Designing a minibinder for bacterial gamma-glutamylcyclotransferase

The target is a bacterial gamma-glutamylcyclotransferase, with this sequence: MYYFAYGSNMDQADLDRWCEEKGFKKIHFKQVIPAKLVGYQLLFNYYSLSRAGGAANIQESTDHGVYGLLVELEDQHLLTIRAKEGFPRNYDEIFVDVEGLDGTTYQDVVTYQVVPAKRTSDHQPPSRYYLDLIIHNARKYGFPMDYIRMLEGVRHQQK

The starting design is a 65-residue minibinder: MDPELDKKLDELLDRLFAAAANPDASDEEIKALGKAIREVAGKIEPEAIERYQKVIERLLRDRRR

Computed backbone of the complex, before any changes:
Amino acid sequence: MYYFAYGSNMDQADLDRWCEEKGFKKIHFKQVIPAKLVGYQLLFNYYSLSRAGGAANIQESTDHGVYGLLVELEDQHLLTIRAKEGFPRNYDEIFVDVEGLDGTTYQDVVTYQVVPAKRTSDHQPPSRYYLDLIIHNARKYGFPMDYIRMLEGVRHQQK
Amino acid sequence: MDPELDKKLDELLDRLFAAAANPDASDEEIKALGKAIREVAGKIEPEAIERYQKVIERLLRDRRR
């Protein structure tokens, strides 16, 4: 099955560390493809207790797109992703179509969106560490420079 | 909101999905975690109880396949 990661789950080391700490088997990604989710905007309107700061969310926005990683994984590993996302409490599952930067369109891709009750009206600054996980992978996987500059401009916690 | 109950609900959800991902875990363990989740949620997120119940029922159904 296909999963779209746009936040800290793009970072393999962070995900591996979480799995080890929580007693989940490591997730084996069969395929990782840079991709774009058209018609959504990345924002930080959710405060994560585990991150002690803002965490990434997506919401529909006609003129925007969110870059991330399209990941092929075995169905059993979705349970691990659900746990990391705090599903269904913090994030809920949505199904979207994404455009791989390789030119392929992938349909019915699962991704995660903050539940309405947890969305804040104002920006919640992410920690520098959390934001750097996203920026690092955006550079590693060749996301457009305009998107990376937008990430670098996100207001983050000073400590 | 009670910070201890908030943290407990997150910990119970982690345990639920860990048990669901473990083929050696029993259905009884998943049901017990589900009950504990609903009890804590009833105190701090009563509007979400039906969502938790549906997730637990789906996890149990999927394990029988």

Every structure and binding outcome here is a computed prediction, and none has been measured.

1. What does Phe17Ile do in the binder's first helix? Prediction: the candidate binds much more tightly. Phe17 lies against the target's Phe24, Leu79, Arg82, Ala83 and Phe87, and of these the smaller Ile17 keeps only Phe87. Meanwhile, binder Leu13 reaches target Pro88, and binder Arg51 moves its packing from Pro88 to Val115. A compact hydrophobic side chain may let the helices settle more comfortably. This becomes the working design.

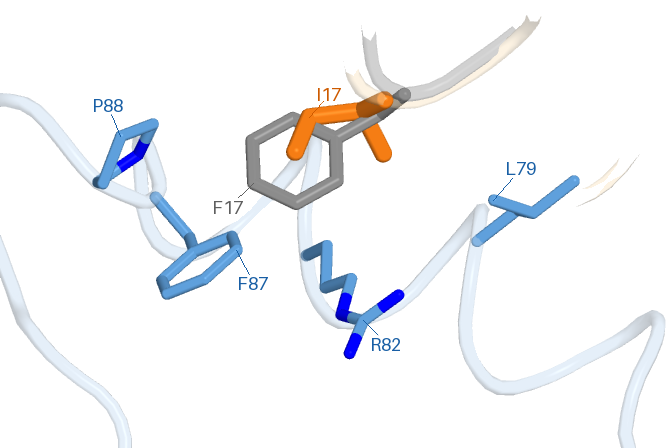
Phe17Ile near target Leu79, Arg82, Phe87 and Pro88, with the old side chain gray, the new one orange and target residues blue. Here and below, any dashes link polar atoms that lie close in one sampled model; only those that persist from model to model count as bonds in the text.

2. How do Ala21Val and Glu45Leu fare together? Prediction: the modelled interaction gets much weaker, with no reliable docking position. In the working design, Ala21 rests on target Leu79, and Glu45, in a binder loop, forms a salt bridge with target Arg89. Leucine cannot make that bridge and valine may crowd Leu79, so either could be responsible.

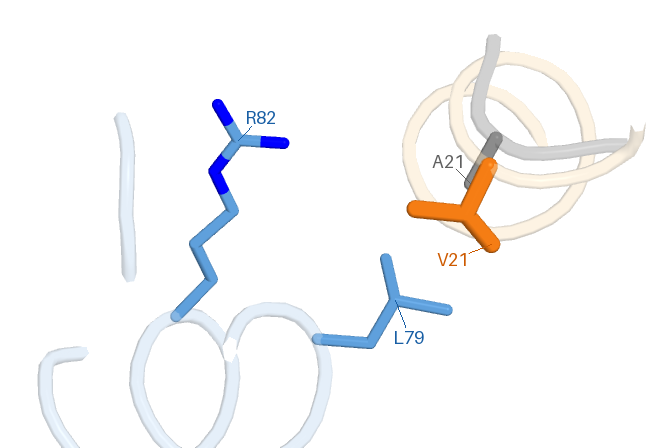
Ala21Val laid onto the earlier pose, beside target Leu79 and Arg82.

3. What about Leu13Asp, Glu45Trp and Arg51Leu? Prediction: they greatly impair binding, and the pose becomes uncertain. All three sites face the same target loop: Leu13 covers Pro88 and Arg89, Glu45 pairs with Arg89, and Arg51 hydrogen-bonds to Pro88's backbone. The candidate puts a charge at a hydrophobic contact and removes polar partners, and these effects cannot be separated.

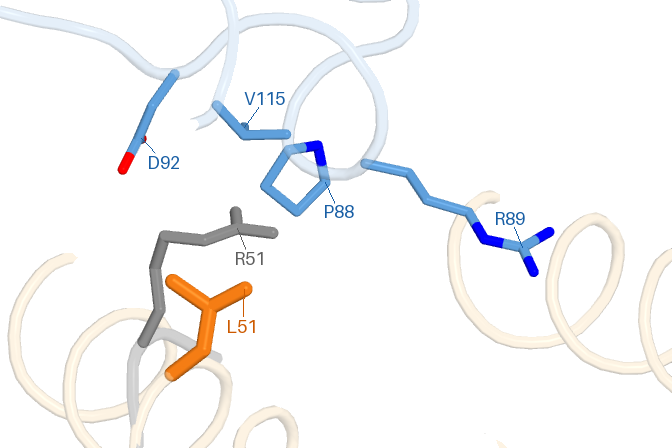
Arg51Leu laid onto the earlier pose, with target Pro88, Arg89, Asp92 and Val115.

4. How does the third helix respond to Glu47Asp and Arg51Lys? Prediction: binding is far weaker, and the binder finds no convincing placement. Both mutations preserve charge. Glu47 only grazes target Ala117, whereas Arg51 bonds to target Pro88's backbone and leans on Val115. Lysine's shorter reach and lack of a flat guanidinium group make it the likelier cause, though that is an inference.

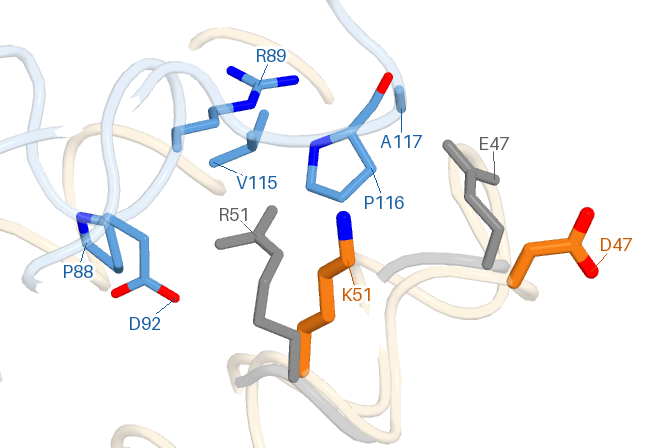
Arg51Lys and Glu47Asp laid onto the earlier pose, near target Pro88, Asp92, Val115 and Ala117.

5. What follows from Leu13Ile with Arg51Glu? Prediction: a large loss of binding, again without a dependable pose. Isoleucine changes the shape of the side chain resting on target Pro88 and Arg89. Glutamate cannot donate Arg51's hydrogen bond, and it may bring a negative charge close to target Asp92. Either change could matter.

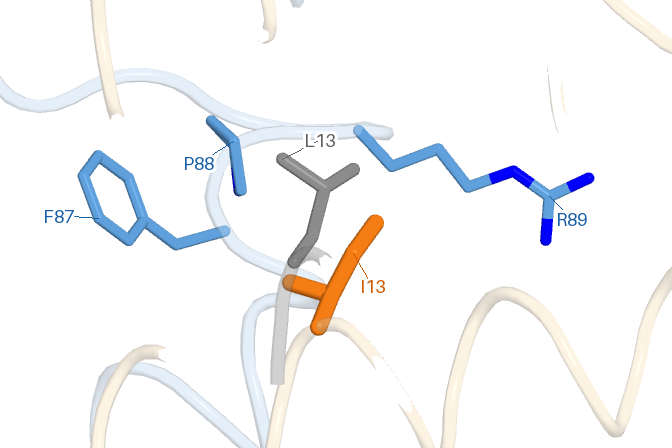
Leu13Ile beside target Phe87, Pro88 and Arg89.

6. And Ala18Lys with Glu47Asp? Prediction: this candidate binds more tightly. Ala18 has no stable contact, while Lys18 just brushes target Leu79, and Asp47 gives up the faint touch on target Ala117. Binder Ile17 now also meets target Arg82 and Pro88. The mutated residues' own contacts do little to explain the gain. Both mutations join Ile17 in the working design.

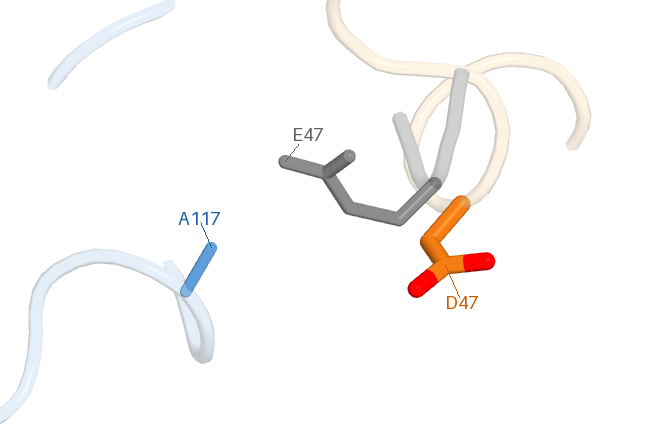
Glu47Asp beside target Ala117.

7. What happens with Ile49Val and Arg51Thr? Prediction: the modelled interaction weakens sharply and has no well-defined pose. Ile49 makes no lasting contact with the target. Arg51, however, now forms a salt bridge with target Asp92 alongside its Pro88 and Val115 contacts. A short, neutral threonine is unlikely to replace these, though valine could also disturb the binder's own packing.

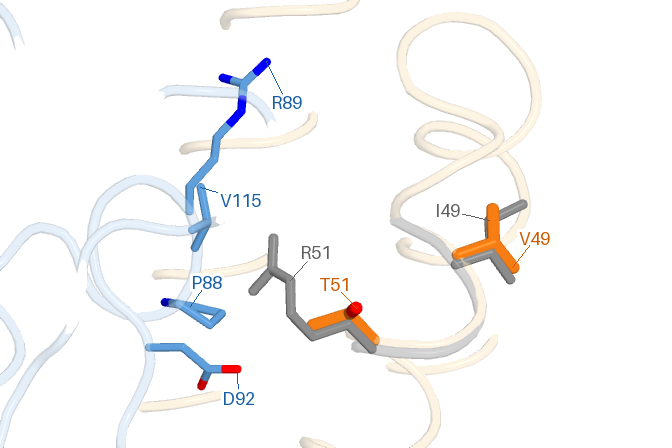
Arg51Thr and Ile49Val laid onto the earlier pose, with target Pro88, Arg89, Asp92 and Val115.

8. What if Ile17Phe and Asp47Glu restore two starting residues? Prediction: the candidate binds much more weakly. Position 47 stays clear of the target either way. Phe17 gains target Ala83 but loses Pro88, and binder Lys18 engages target Lys22 and Phe24. The binder's Leu13 leaves Pro88 and its Arg51 leaves Val115, suggesting that the ring reverses the fit seen with isoleucine.

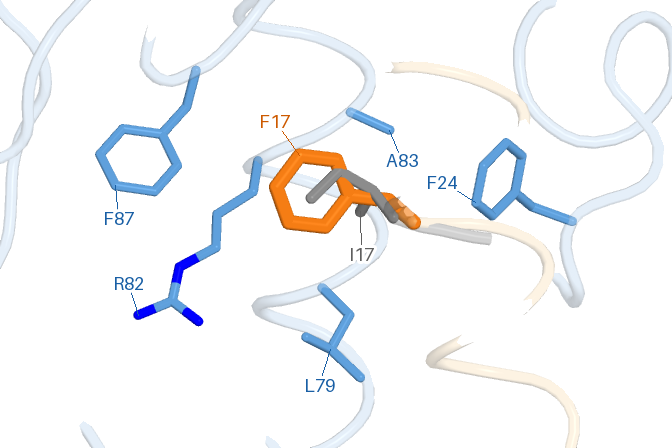
Ile17Phe among target Phe24, Leu79, Arg82, Ala83 and Phe87.

9. What is the effect of Asp10Gly alone? Prediction: it severely impairs binding, leaving the binder's position unresolved. Asp10, in the first helix, lies against target Arg89 and forms a salt bridge with it. Glycine removes that side chain and tends to destabilize helices. The site evidently matters, whether through charge, helix stability or both.

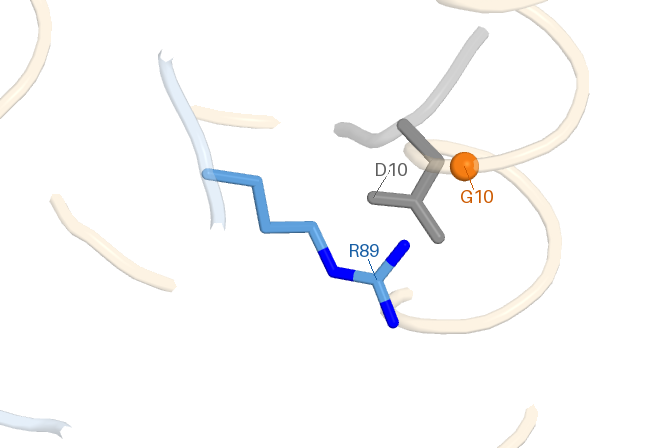
Asp10Gly beside target Arg89.

10. How do Ile17Thr, Tyr52Thr and Arg58Asp perform? Prediction: binding drops steeply, and no credible complex emerges. Ile17 and Tyr52 both touch target Pro88, and threonine offers less hydrophobic surface than either. Arg58 sits near the like-charged target Arg82, but it also pairs with Glu93 and lies on Phe95, so reversing its charge could trade one repulsion for another. No single cause stands out.

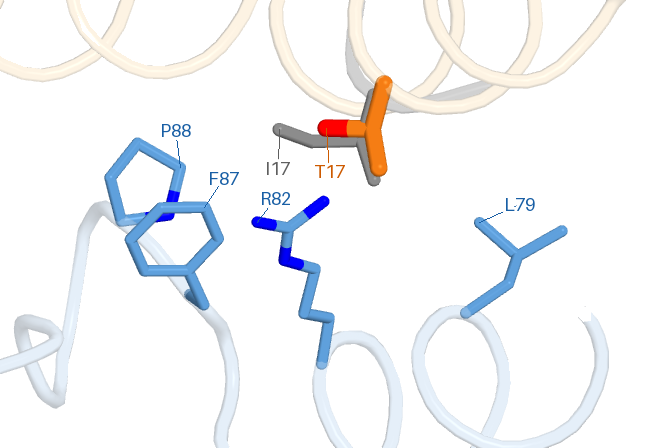
Ile17Thr laid onto the earlier pose, near target Leu79, Arg82, Phe87 and Pro88.

11. What comes of pairing Ile17Phe with Ala21Gly? Prediction: the modelled interaction gets much weaker. Phe17 spreads onto target Leu79 and Ala83, while Gly21 keeps only a trace of alanine's contact with Leu79. Binder Lys18 engages the target from Lys22 to Phe24, but Asp10 and Leu13 stop packing against target Arg89, and Leu13 also leaves Pro88. The loosened hold on this loop may outweigh the gains.

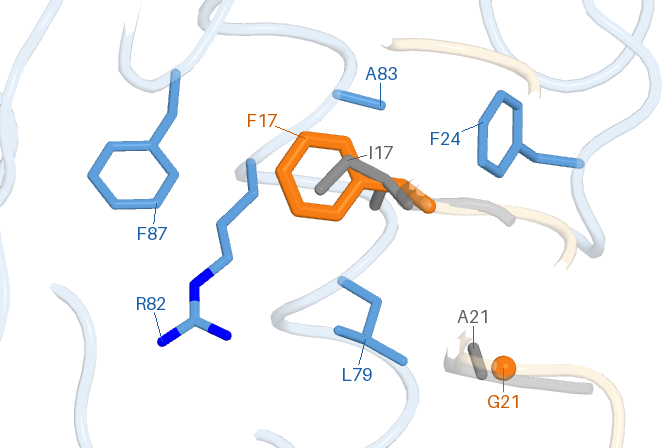
Ile17Phe and Ala21Gly near target Phe24, Leu79, Arg82, Ala83 and Phe87.

12. What does Ile17Phe do by itself? Prediction: binding is much weaker, so this mutation alone is enough for a large loss. The ring again gains target Leu79 and Ala83 at the expense of Pro88. Packing also disappears between binder Asp10 and target Arg89, Leu13 and Pro88, and Arg51 and Val115. With these neighbors, the larger side chain seems to cost more elsewhere than it adds locally.

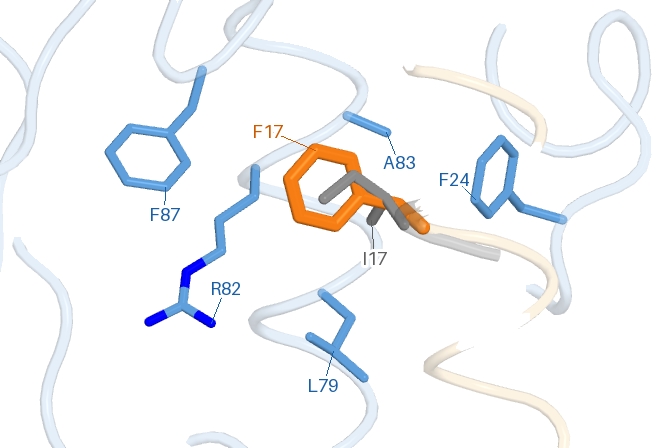
Ile17Phe with target Phe24, Leu79, Arg82, Ala83 and Phe87.

13. How about Leu9Lys, Leu13Met and Glu45Ile? Prediction: they impair binding heavily, and the binder docks differently. All three original residues contact target Arg89, and none of the replacements does. Instead, Lys9 hydrogen-bonds to the backbone of target Phe87, Met13 meets Leu79 and Ile45 meets Pro88. Adding a positive charge and removing a negative one plausibly makes the patch less welcoming to arginine.

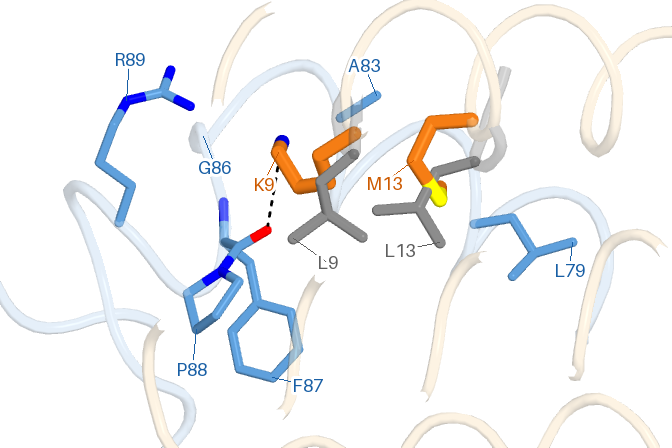
Leu13Met and Leu9Lys near target Leu79, Ala83, Phe87, Pro88 and Arg89.

14. Where does Asp14Ile lead? Prediction: the candidate binds far more weakly. Asp14 has no consistent partner in the working design, whereas Ile14 nestles against target Lys22 and Phe24. However, binder Ile17 loses target Phe87, Leu13 loses Pro88, and Asp10 no longer packs against Arg89. The new hydrophobic contact may draw the first helix away from that loop.

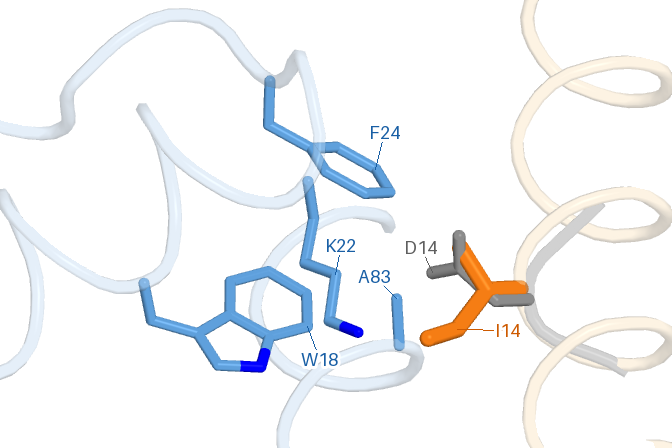
Asp14Ile beside target Trp18, Lys22, Phe24 and Ala83.

15. What do Asp14Ile, Ile17Phe and Ala48Met do in combination? Prediction: they improve binding, although the first two are each very unfavorable alone. The pose shifts, with Ile14 on target Phe24 and Phe17 across Leu79, Arg82, Ala83 and Phe87. Met48, in the third helix, reaches target Pro88, where alanine had no steady contact. Binder Asp10 gains a hydrogen bond to target Asn90 and Lys18 gains one to Lys22's backbone, while Arg51 loses its bond to Pro88. Methionine may make up for Leu13 and position 17 leaving Pro88, but it is never tested alone. All three mutations enter the working design.

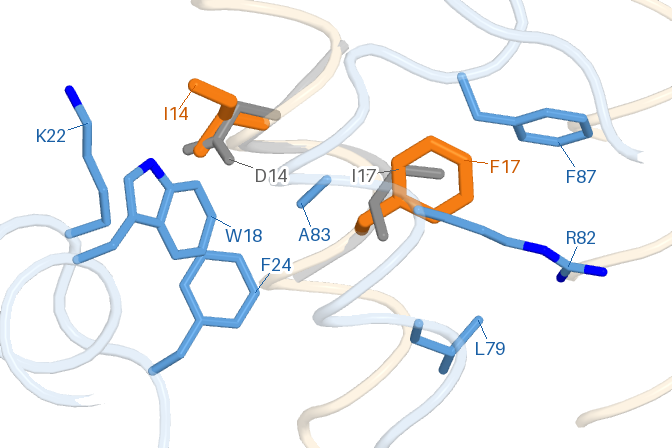
Ile17Phe and Asp14Ile among target Trp18, Lys22, Phe24, Leu79, Arg82, Ala83 and Phe87.

16. What changes with Lys18Ile and Val55Arg? Prediction: the modelled interaction becomes much weaker. Ile18 still touches target Phe24 but loses lysine's contact with Gly23 and its hydrogen bond to Lys22's backbone. Arg55 keeps target Phe87, gives up Pro88 and places a positive charge near Arg82. Either the lost bond or the repulsion could contribute, and neither mutation is kept.

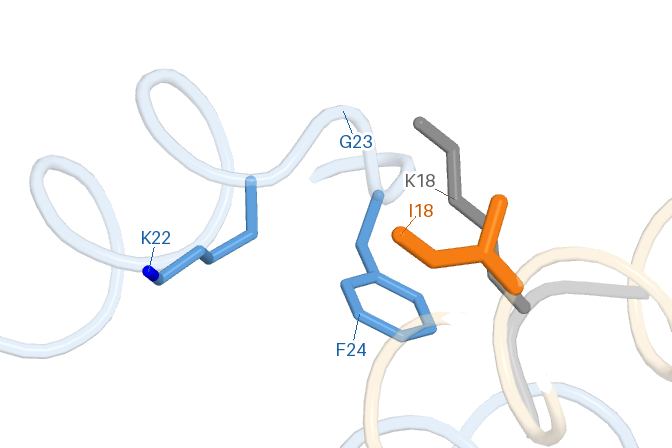
Lys18Ile beside target Lys22, Gly23 and Phe24.

The best design overall is candidate 15, which is predicted to bind much more tightly than the start, with a confidently modelled interface. It carries Asp14Ile, Ala18Lys, Glu47Asp and Ala48Met, and position 17 is back to phenylalanine.

Its sequence is: MDPELDKKLDELLIRLFKAAANPDASDEEIKALGKAIREVAGKIEPDMIERYQKVIERLLRDRRR

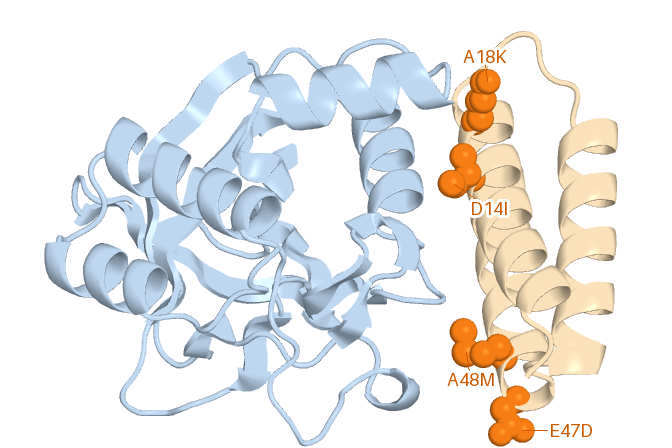
The final complex, with the target pale blue, the binder pale orange and side chains that differ from the start as orange spheres.

The predictions favor a binder that holds the target's loop from Phe87 to Asn90. Target Arg89 is best served by acidic side chains (binder Asp6, Asp10 and Glu45) together with packing from Leu9, Leu13 and Tyr52. Target Phe87 and Pro88 suit hydrophobic partners, supplied by Phe17, Met48, Tyr52 and Val55. Arginine is favored at binder position 51, beside target Pro88 and Asp92: every candidate replacing it loses a reliable pose, though each carries other mutations too.

At the edge of the site, the favored design puts Ile14 on target Phe24, Lys18 along the backbone of Lys22 and Gly23, and a small Ala21 on Leu79. Position 17 depends on its surroundings, with isoleucine preferred until Ile14 and Met48 arrive together with phenylalanine. The predictions argue against removing acids around target Arg89, and more tentatively against adding positive charge near Arg82. They also disfavor extra bulk on the first helix when it loosens the hold on target Pro88 and nothing takes its place.